Client: The target is an HTH merR-type domain-containing protein from unclassified Planctomycetaceae.

Target sequence: MPQEPLLTTEQLAEALKIPETLIRSFRDQGLLPPVAASPEADSSEPRYMRSEVVRSLRQHPEAMDAIRQAMRQS

Starting antibody Fv: VH: EVQLQQSGPELVKPGASVKISCKTSGYTFTDNIIYWVKQSLGKSLEWIGGNDPAFGITTYKQFFKGKATLTVDKSSSTAYMELRSLTSEDSAVYYCAREGNILLSPFAFWGQGTSVTVSS VL: DIVMTQSQKFMSTSVGDRVSVTCKSSQNIGDNLAWYQQKPGQSPKALIYSASYRHSGVPDHFTGSGSGTDFTLTISNVQSADLAEYFCQQYLTTSYTFGGGTKLEIK

Here is the predicted structure of the unmutated complex.
């Protein structure tokens, strides 16, 4: 089982190359996977596995539309 | 411009190993995943695995575990694939490919290919 | 693994014709599908992502369509430069899989 780092929303935005505001929008819409437990994180700083985020977003056409728009404008 | 320049053709004997290089340019090496793809007899394409140099993550298709070893050298912006214990079934053209974006386009840029011929 | 099937291994057409290359996935992949063109002696070139979006620089006579399990690459007003093999590929999962390819021959 590969060791994948747990990412904050800021790190996730960097890794996916999309605006952090868009990541937060996906979270608010319930489009992100469940947060991963982390011993270092408090409850106000959720952590994610990038691979699980990618898989979840790919299953939501509205998320993929928003991502495509963001990529075309950048 | 993004370029992926692969090492030259290999003619090797069964049981040997080969290491193929993929030198990248035109972007920051750690920004994108590099994948490897096999194209064998019958022209099918098979994903082998990939390196994410930013996070030190290497993934393999199950069939290629034990056959392929994927590494990177960040200082030279180069990805490598080593194939071990070669047989005639390993004869193929091997490509490195870079994602355009992890979400939308996993194989957006392709190297020119490296022909590996395993012959006794 | 998700199996990608291109039932037409070879297709023959003429310049100016309209041809459709089909691809079927073994399960619903939404629009997570790409198309690639491989001309003789060359590496693959990305044509389409997200089932219907052209990569930069791809001529507009290439049109991708479909979602779910059934996908089509349509080449309208076929040109001699379109002589190539065409592959579909799913990326719903990170265990990426390709179709077997469709070789387009031009009379």

Consultant: Every structure and binding outcome here comes from computation rather than experiment.

Client: Numbering sequentially along each chain, the first mutant combines VH I102Y with VL N32K and S50K. VH Ile102 touches target Leu16, Arg50 and Val54. Its backbone and VL Asn32 hydrogen-bond to target Arg58, while VL Ser50 bonds to target Arg68.

Consultant: Predicted affinity falls sharply, and no reliable binding pose emerges. Lysines beside arginines may be repelled, and tyrosine may be too bulky, but these effects cannot be separated.

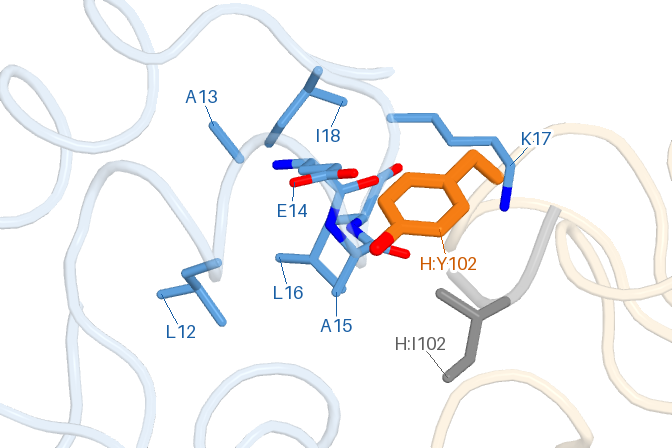
VH I102Y overlaid on the parent's pose near target Ala15, Leu16 and Lys17, with the old side chain gray, the new one orange and the target blue. Throughout, dashed lines are the polar contacts of just the one model drawn; the description keeps to bonds found in a majority of the models.

Client: What about VL N32D and Y96K? VL Asn32 bonds to the backbone of target Arg58, a residue VL Tyr96 only grazes.

Consultant: The predicted effect is strongly negative. With the pose uncertain, repulsion between the new lysine and target Arg58 is only a guess.

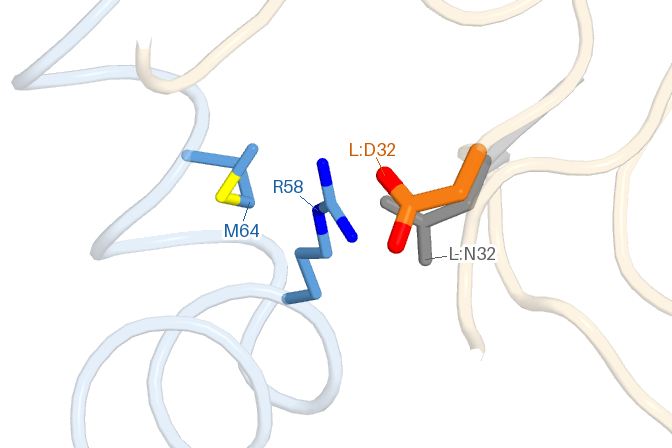
VL N32D overlaid on the parent's pose beside target Arg58 and Met64.

Client: Next is VH I57L with VL N32Q and S50D. VH Ile57 rests on target Glu4 and Pro5; the VL residues bond to target Arg58 and Arg68.

Consultant: This is expected to reduce affinity. Aspartate might seem to suit a nearby arginine, but there is no dependable pose to explain the result.

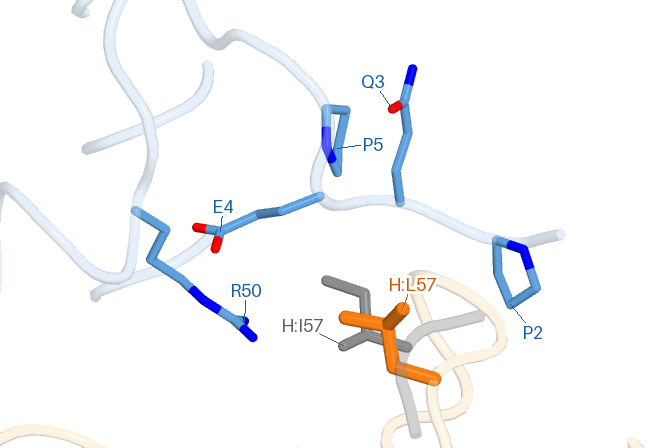
VH I57L near target Glu4, Pro5 and Arg50.

Client: And VL N32Q, again at the bond to target Arg58, with VH F55M? VH Phe55 lies against target Pro5, Leu7, Ala15 and Arg50.

Consultant: Predicted affinity falls steeply, so the starting design remains the parent. The pose is again unresolved. Every mutant so far replaces VL Asn32, suggesting that its short amide matters, though none changes it alone.

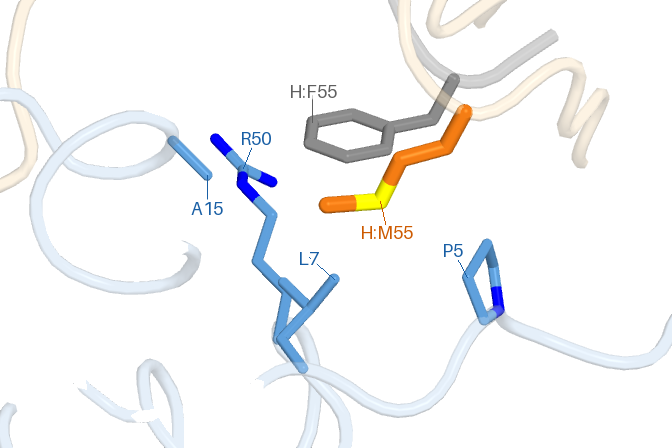
VH F55M among target Pro5, Leu7, Ala15 and Arg50.

Client: How about VL Y91A and T94D? VL Tyr91 leans on target Arg58 and bonds to it through the backbone; VL Thr94 has no lasting contact.

Consultant: The predicted effect is positive, and this becomes the parent. VL Ala91 keeps the backbone bond, VL Asp94 brushes target Arg58, and VL Tyr96 gains a hydrogen bond to it. VH Ile102 and VL Asn32 lose some packing. Less bulk and a nearby negative charge may accommodate the arginine better.

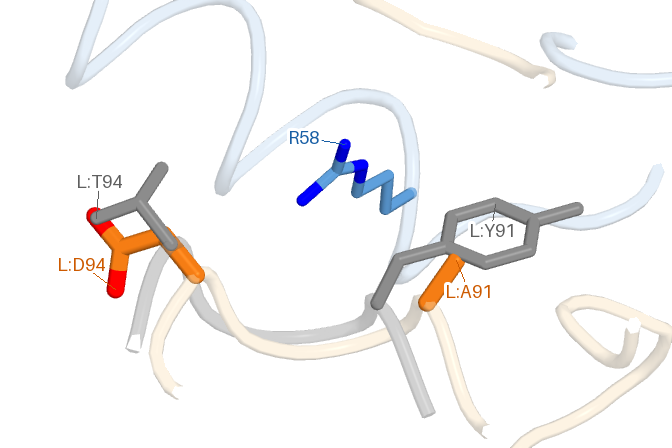
VL Y91A and T94D around target Arg58.

Client: What do VL N32S and S50V do? The old residues hydrogen-bond to target Arg58 and Arg68, respectively.

Consultant: They are expected to reduce affinity. Both bonds disappear, although VL Val50 still touches target Arg68 and VH Leu104 gains target Ile67. Serine is probably too short, and valine has no hydroxyl to offer.

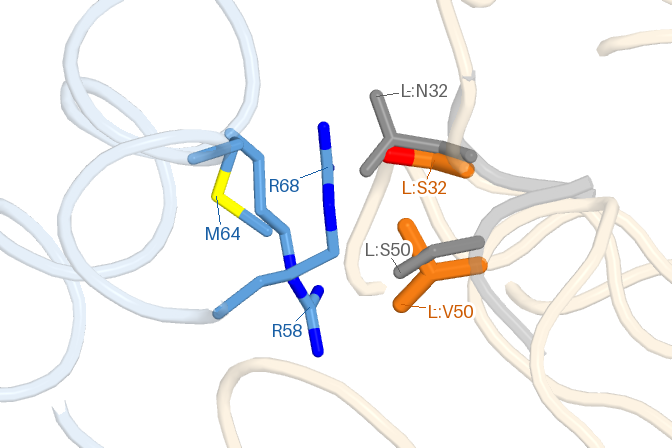
VL S50V and N32S with target Arg58, Met64 and Arg68.

Client: Consider VL A91S and L92P. VL Ala91 has its backbone bond to target Arg58, and VL Leu92 sits against that residue.

Consultant: Predicted affinity falls. VL Ser91 keeps the bond, but VL Pro92 only skims target Arg55, Arg58 and Gln59. VH Phe55 loses target Pro5 and Arg50, although VH Glu99 gains a salt bridge to target Lys17. Proline may reshape the loop and shift the binder.

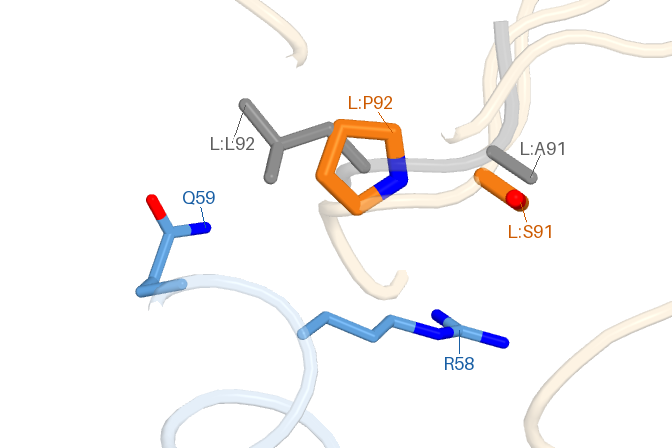
VL L92P and A91S beside target Arg58 and Gln59.

Client: And VH L103F with VL T93S? VH Leu103 nestles among target Leu16, Val54, Leu57 and Ile67; VL Thr93 hardly reaches target Arg58.

Consultant: Predicted affinity is essentially unchanged, and the parent stays. VH Phe103 keeps those contacts and adds target Met64, while VL Ser93 remains peripheral. This hydrophobic patch seems to tolerate a ring without rewarding it.

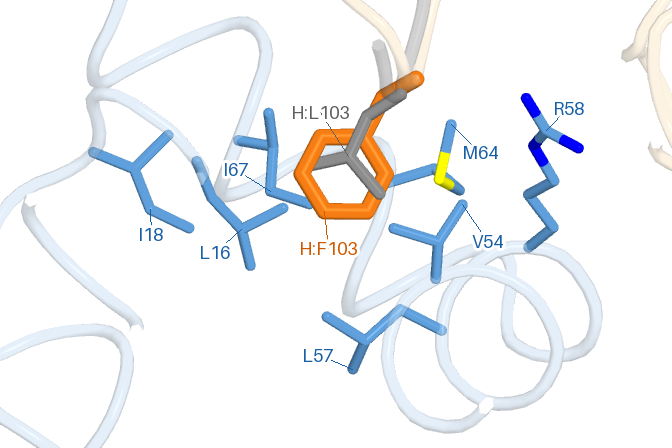
VH L103F among target Leu16, Val54, Leu57, Met64 and Ile67.

Client: What about VL T93W and Y96E? VL Thr93 grazes target Arg58, to which VL Tyr96 now hydrogen-bonds.

Consultant: The predicted effect is negative. VL Trp93 reaches target Arg55, but VL Glu96 makes no stable contact despite its complementary charge. Tyrosine's reach and shape may matter more than charge here.

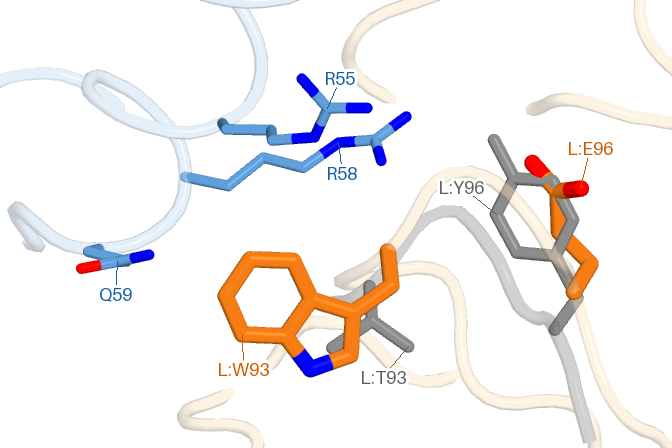
VL T93W and Y96E near target Arg55, Arg58 and Gln59.

Client: Next come VH I57R and VL D94Y. VH Ile57 contacts target Glu4, and VL Asp94 lightly touches target Arg58.

Consultant: These swaps are expected to reduce affinity greatly. No trustworthy pose shows why, but adding positive charge and removing negative charge plausibly suits this arginine-rich surface poorly.

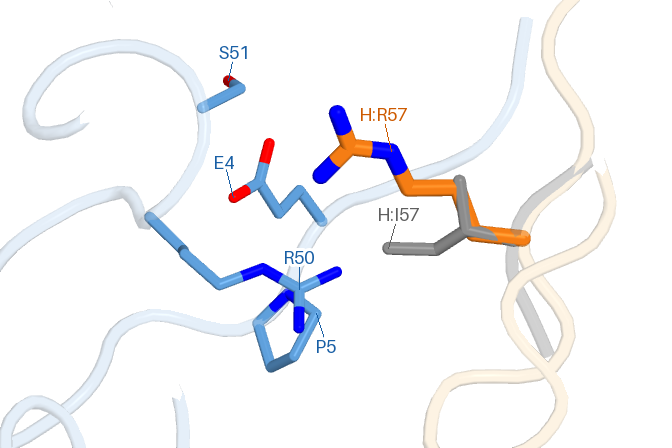
VH I57R overlaid on the parent's pose near target Glu4, Pro5 and Arg50.

Client: And VH L103A with L104Y? VH Leu103 fills the patch around target Val54 and Leu57, while VH Leu104 meets target Arg68 and Met71.

Consultant: Predicted affinity falls. VH Ala103 only brushes target Met64, Ile67 and Arg68, and VH Tyr104 finds no steady partner. Target Arg50 loses packing and trades its salt bridge from VH Asp52 to VH Glu99. Alanine probably underfills the patch, though tyrosine may share the blame.

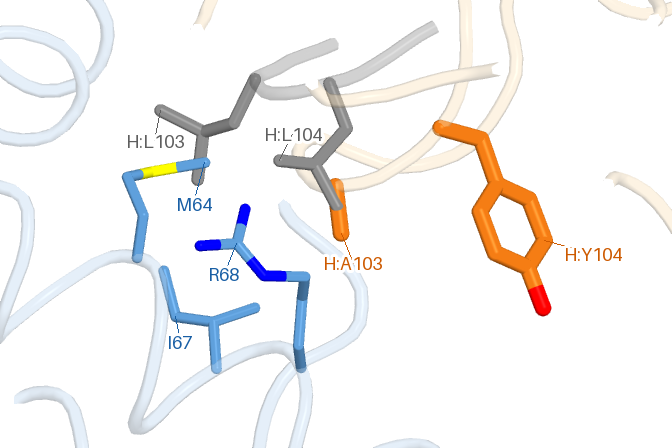
VH L103A and L104Y near target Met64, Ile67 and Arg68, with the parent overlaid on the new pose.

Client: What of VH F55Y with VL G30N? VH Phe55 currently touches target Pro5 and Arg50; VL Gly30 has no regular contact.

Consultant: Predicted affinity rises, making this the parent. VH Tyr55 also covers target Leu7 and Ala15, VL Asn30 meets target Pro61, and VH Ile102 regains target Leu16. Broader packing from either swap could explain the gain.

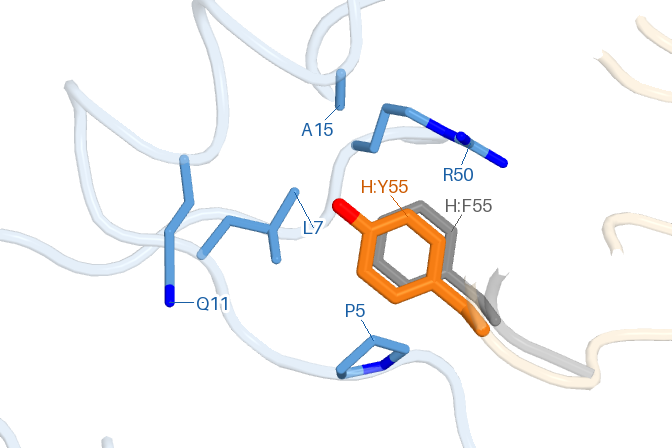
VH F55Y with target Pro5, Leu7, Gln11, Ala15 and Arg50.

Client: How about VH L103P and VL L92A? VH Leu103 occupies its hydrophobic patch and makes a backbone bond to target Arg58; VL Leu92 lies against target Arg58 and Gln59.

Consultant: The predicted effect is strongly negative. VH Pro103 touches target Arg58, Met64 and Ile67 but loses the bond, along with target Leu16, Val54 and Leu57. VL Ala92 scarcely reaches the target. Both swaps shed hydrophobic bulk, and proline may also distort the loop.

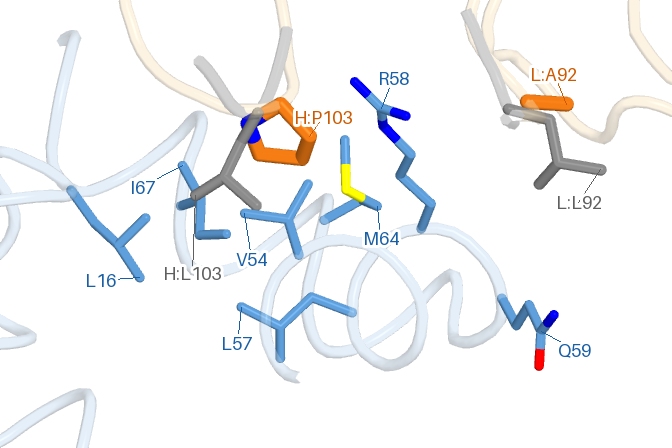
VH L103P and VL L92A near target Val54, Leu57, Arg58 and Gln59.

Client: And VL N30I with L92R? VL Asn30 rests on target Pro61, and VL Leu92 on target Arg58 and Gln59.

Consultant: This pair is expected to reduce affinity. Both new residues touch target Gln59, and VL Arg92 bonds to the backbone of target Arg58. However, the contact with target Pro61 goes, as does the backbone bond from VH Leu103, and these losses may outweigh the gains.

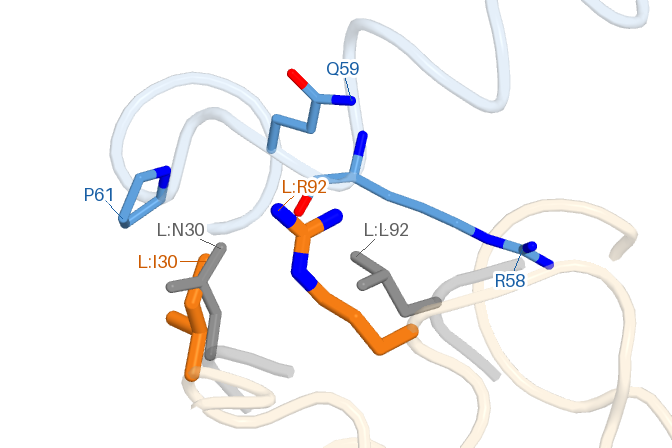
VL N30I and L92R beside target Arg58, Gln59 and Pro61.

Client: What about VH D52S, E99D and L104M? VH Asp52 forms a salt bridge with target Arg50, VH Glu99 has no steady partner, and VH Leu104 touches target Arg68 and Met71.

Consultant: They are expected to enhance affinity, and this becomes the parent. VH Met104 adds target Met64 and Ile67, VH Ser52 hydrogen-bonds to target Arg50, and VH Asp99 stays unengaged. Flexible methionine may fit the helix well enough to offset losses elsewhere, including at target Leu16 and Lys17, but no swap is isolated.

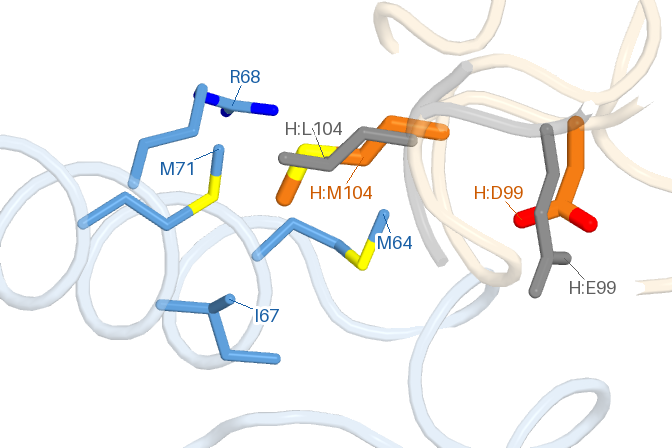
VH L104M and E99D with target Met64, Ile67, Arg68 and Met71.

Client: And VL D31W with D94E? VL Asp31 sits near the like-charged target Asp65 but pairs with target Arg68. VL Asp94 now forms salt bridges with target Arg55 and Arg58.

Consultant: Predicted affinity falls a long way. VL Trp31 settles on target Pro61, VL Glu94 merely grazes target Arg58, and those salt bridges vanish. Since glutamate keeps the charge, placement appears to matter too.

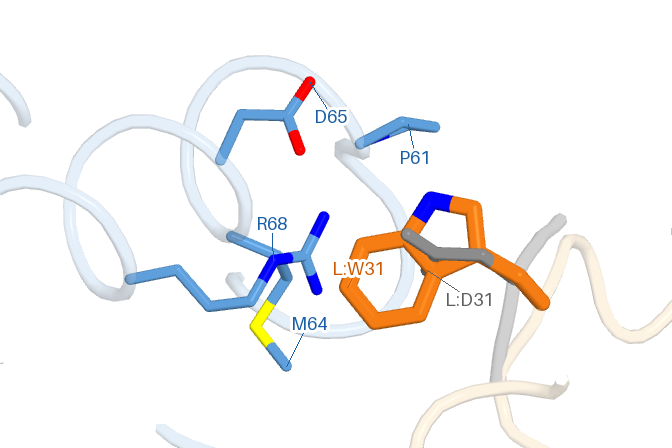
VL D31W near target Pro61, Met64, Asp65 and Arg68.

Client: Which design is best overall?

Consultant: The one carrying VH D52S, F55Y, E99D and L104M with VL G30N, Y91A and T94D. Its predicted affinity is far above the starting design's, and its interface is modelled with confidence.

Final design: VH: EVQLQQSGPELVKPGASVKISCKTSGYTFTDNIIYWVKQSLGKSLEWIGGNSPAYGITTYKQFFKGKATLTVDKSSSTAYMELRSLTSEDSAVYYCARDGNILMSPFAFWGQGTSVTVSS VL: DIVMTQSQKFMSTSVGDRVSVTCKSSQNINDNLAWYQQKPGQSPKALIYSASYRHSGVPDHFTGSGSGTDFTLTISNVQSADLAEYFCQQALTDSYTFGGGTKLEIK

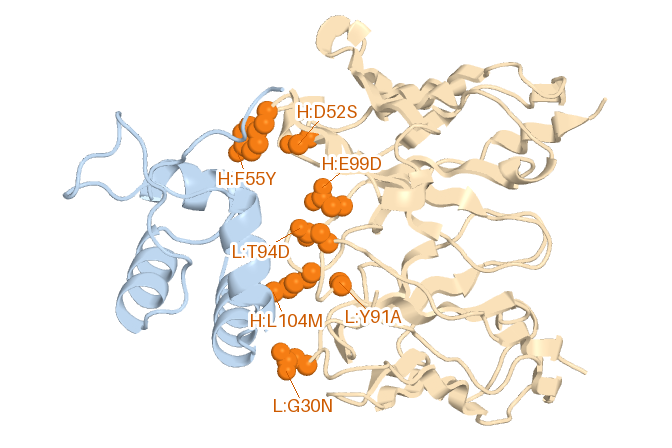
The final complex, with the target pale blue, the binder pale orange and the changed side chains as orange spheres.

Client: What does this target want from a binder?

Consultant: The predictions favor hydrophobic side chains at VH 102 to 104: isoleucine against target Arg50, leucine or phenylalanine against target Val54, Leu57 and Ile67, and methionine reaching target Met64 and Met71. Nearby, they favor tyrosine at VH 55 over target Pro5 and accept serine at VH 52.

They also favor well-placed partners for the arginines. VL Asn32, Tyr96 and the backbone of a small VL Ala91 bond to target Arg58, with VL Leu92 alongside. VL Asp94 pairs with target Arg55 and Arg58, while VL Asp31 and Ser50 hold target Arg68.

Because the swaps come in groups, individual preferences remain inferences. Still, the predictions argue against adding positive charge, putting proline in the contact loops, shrinking VH Leu103, or replacing the VL side chains that bond to these arginines.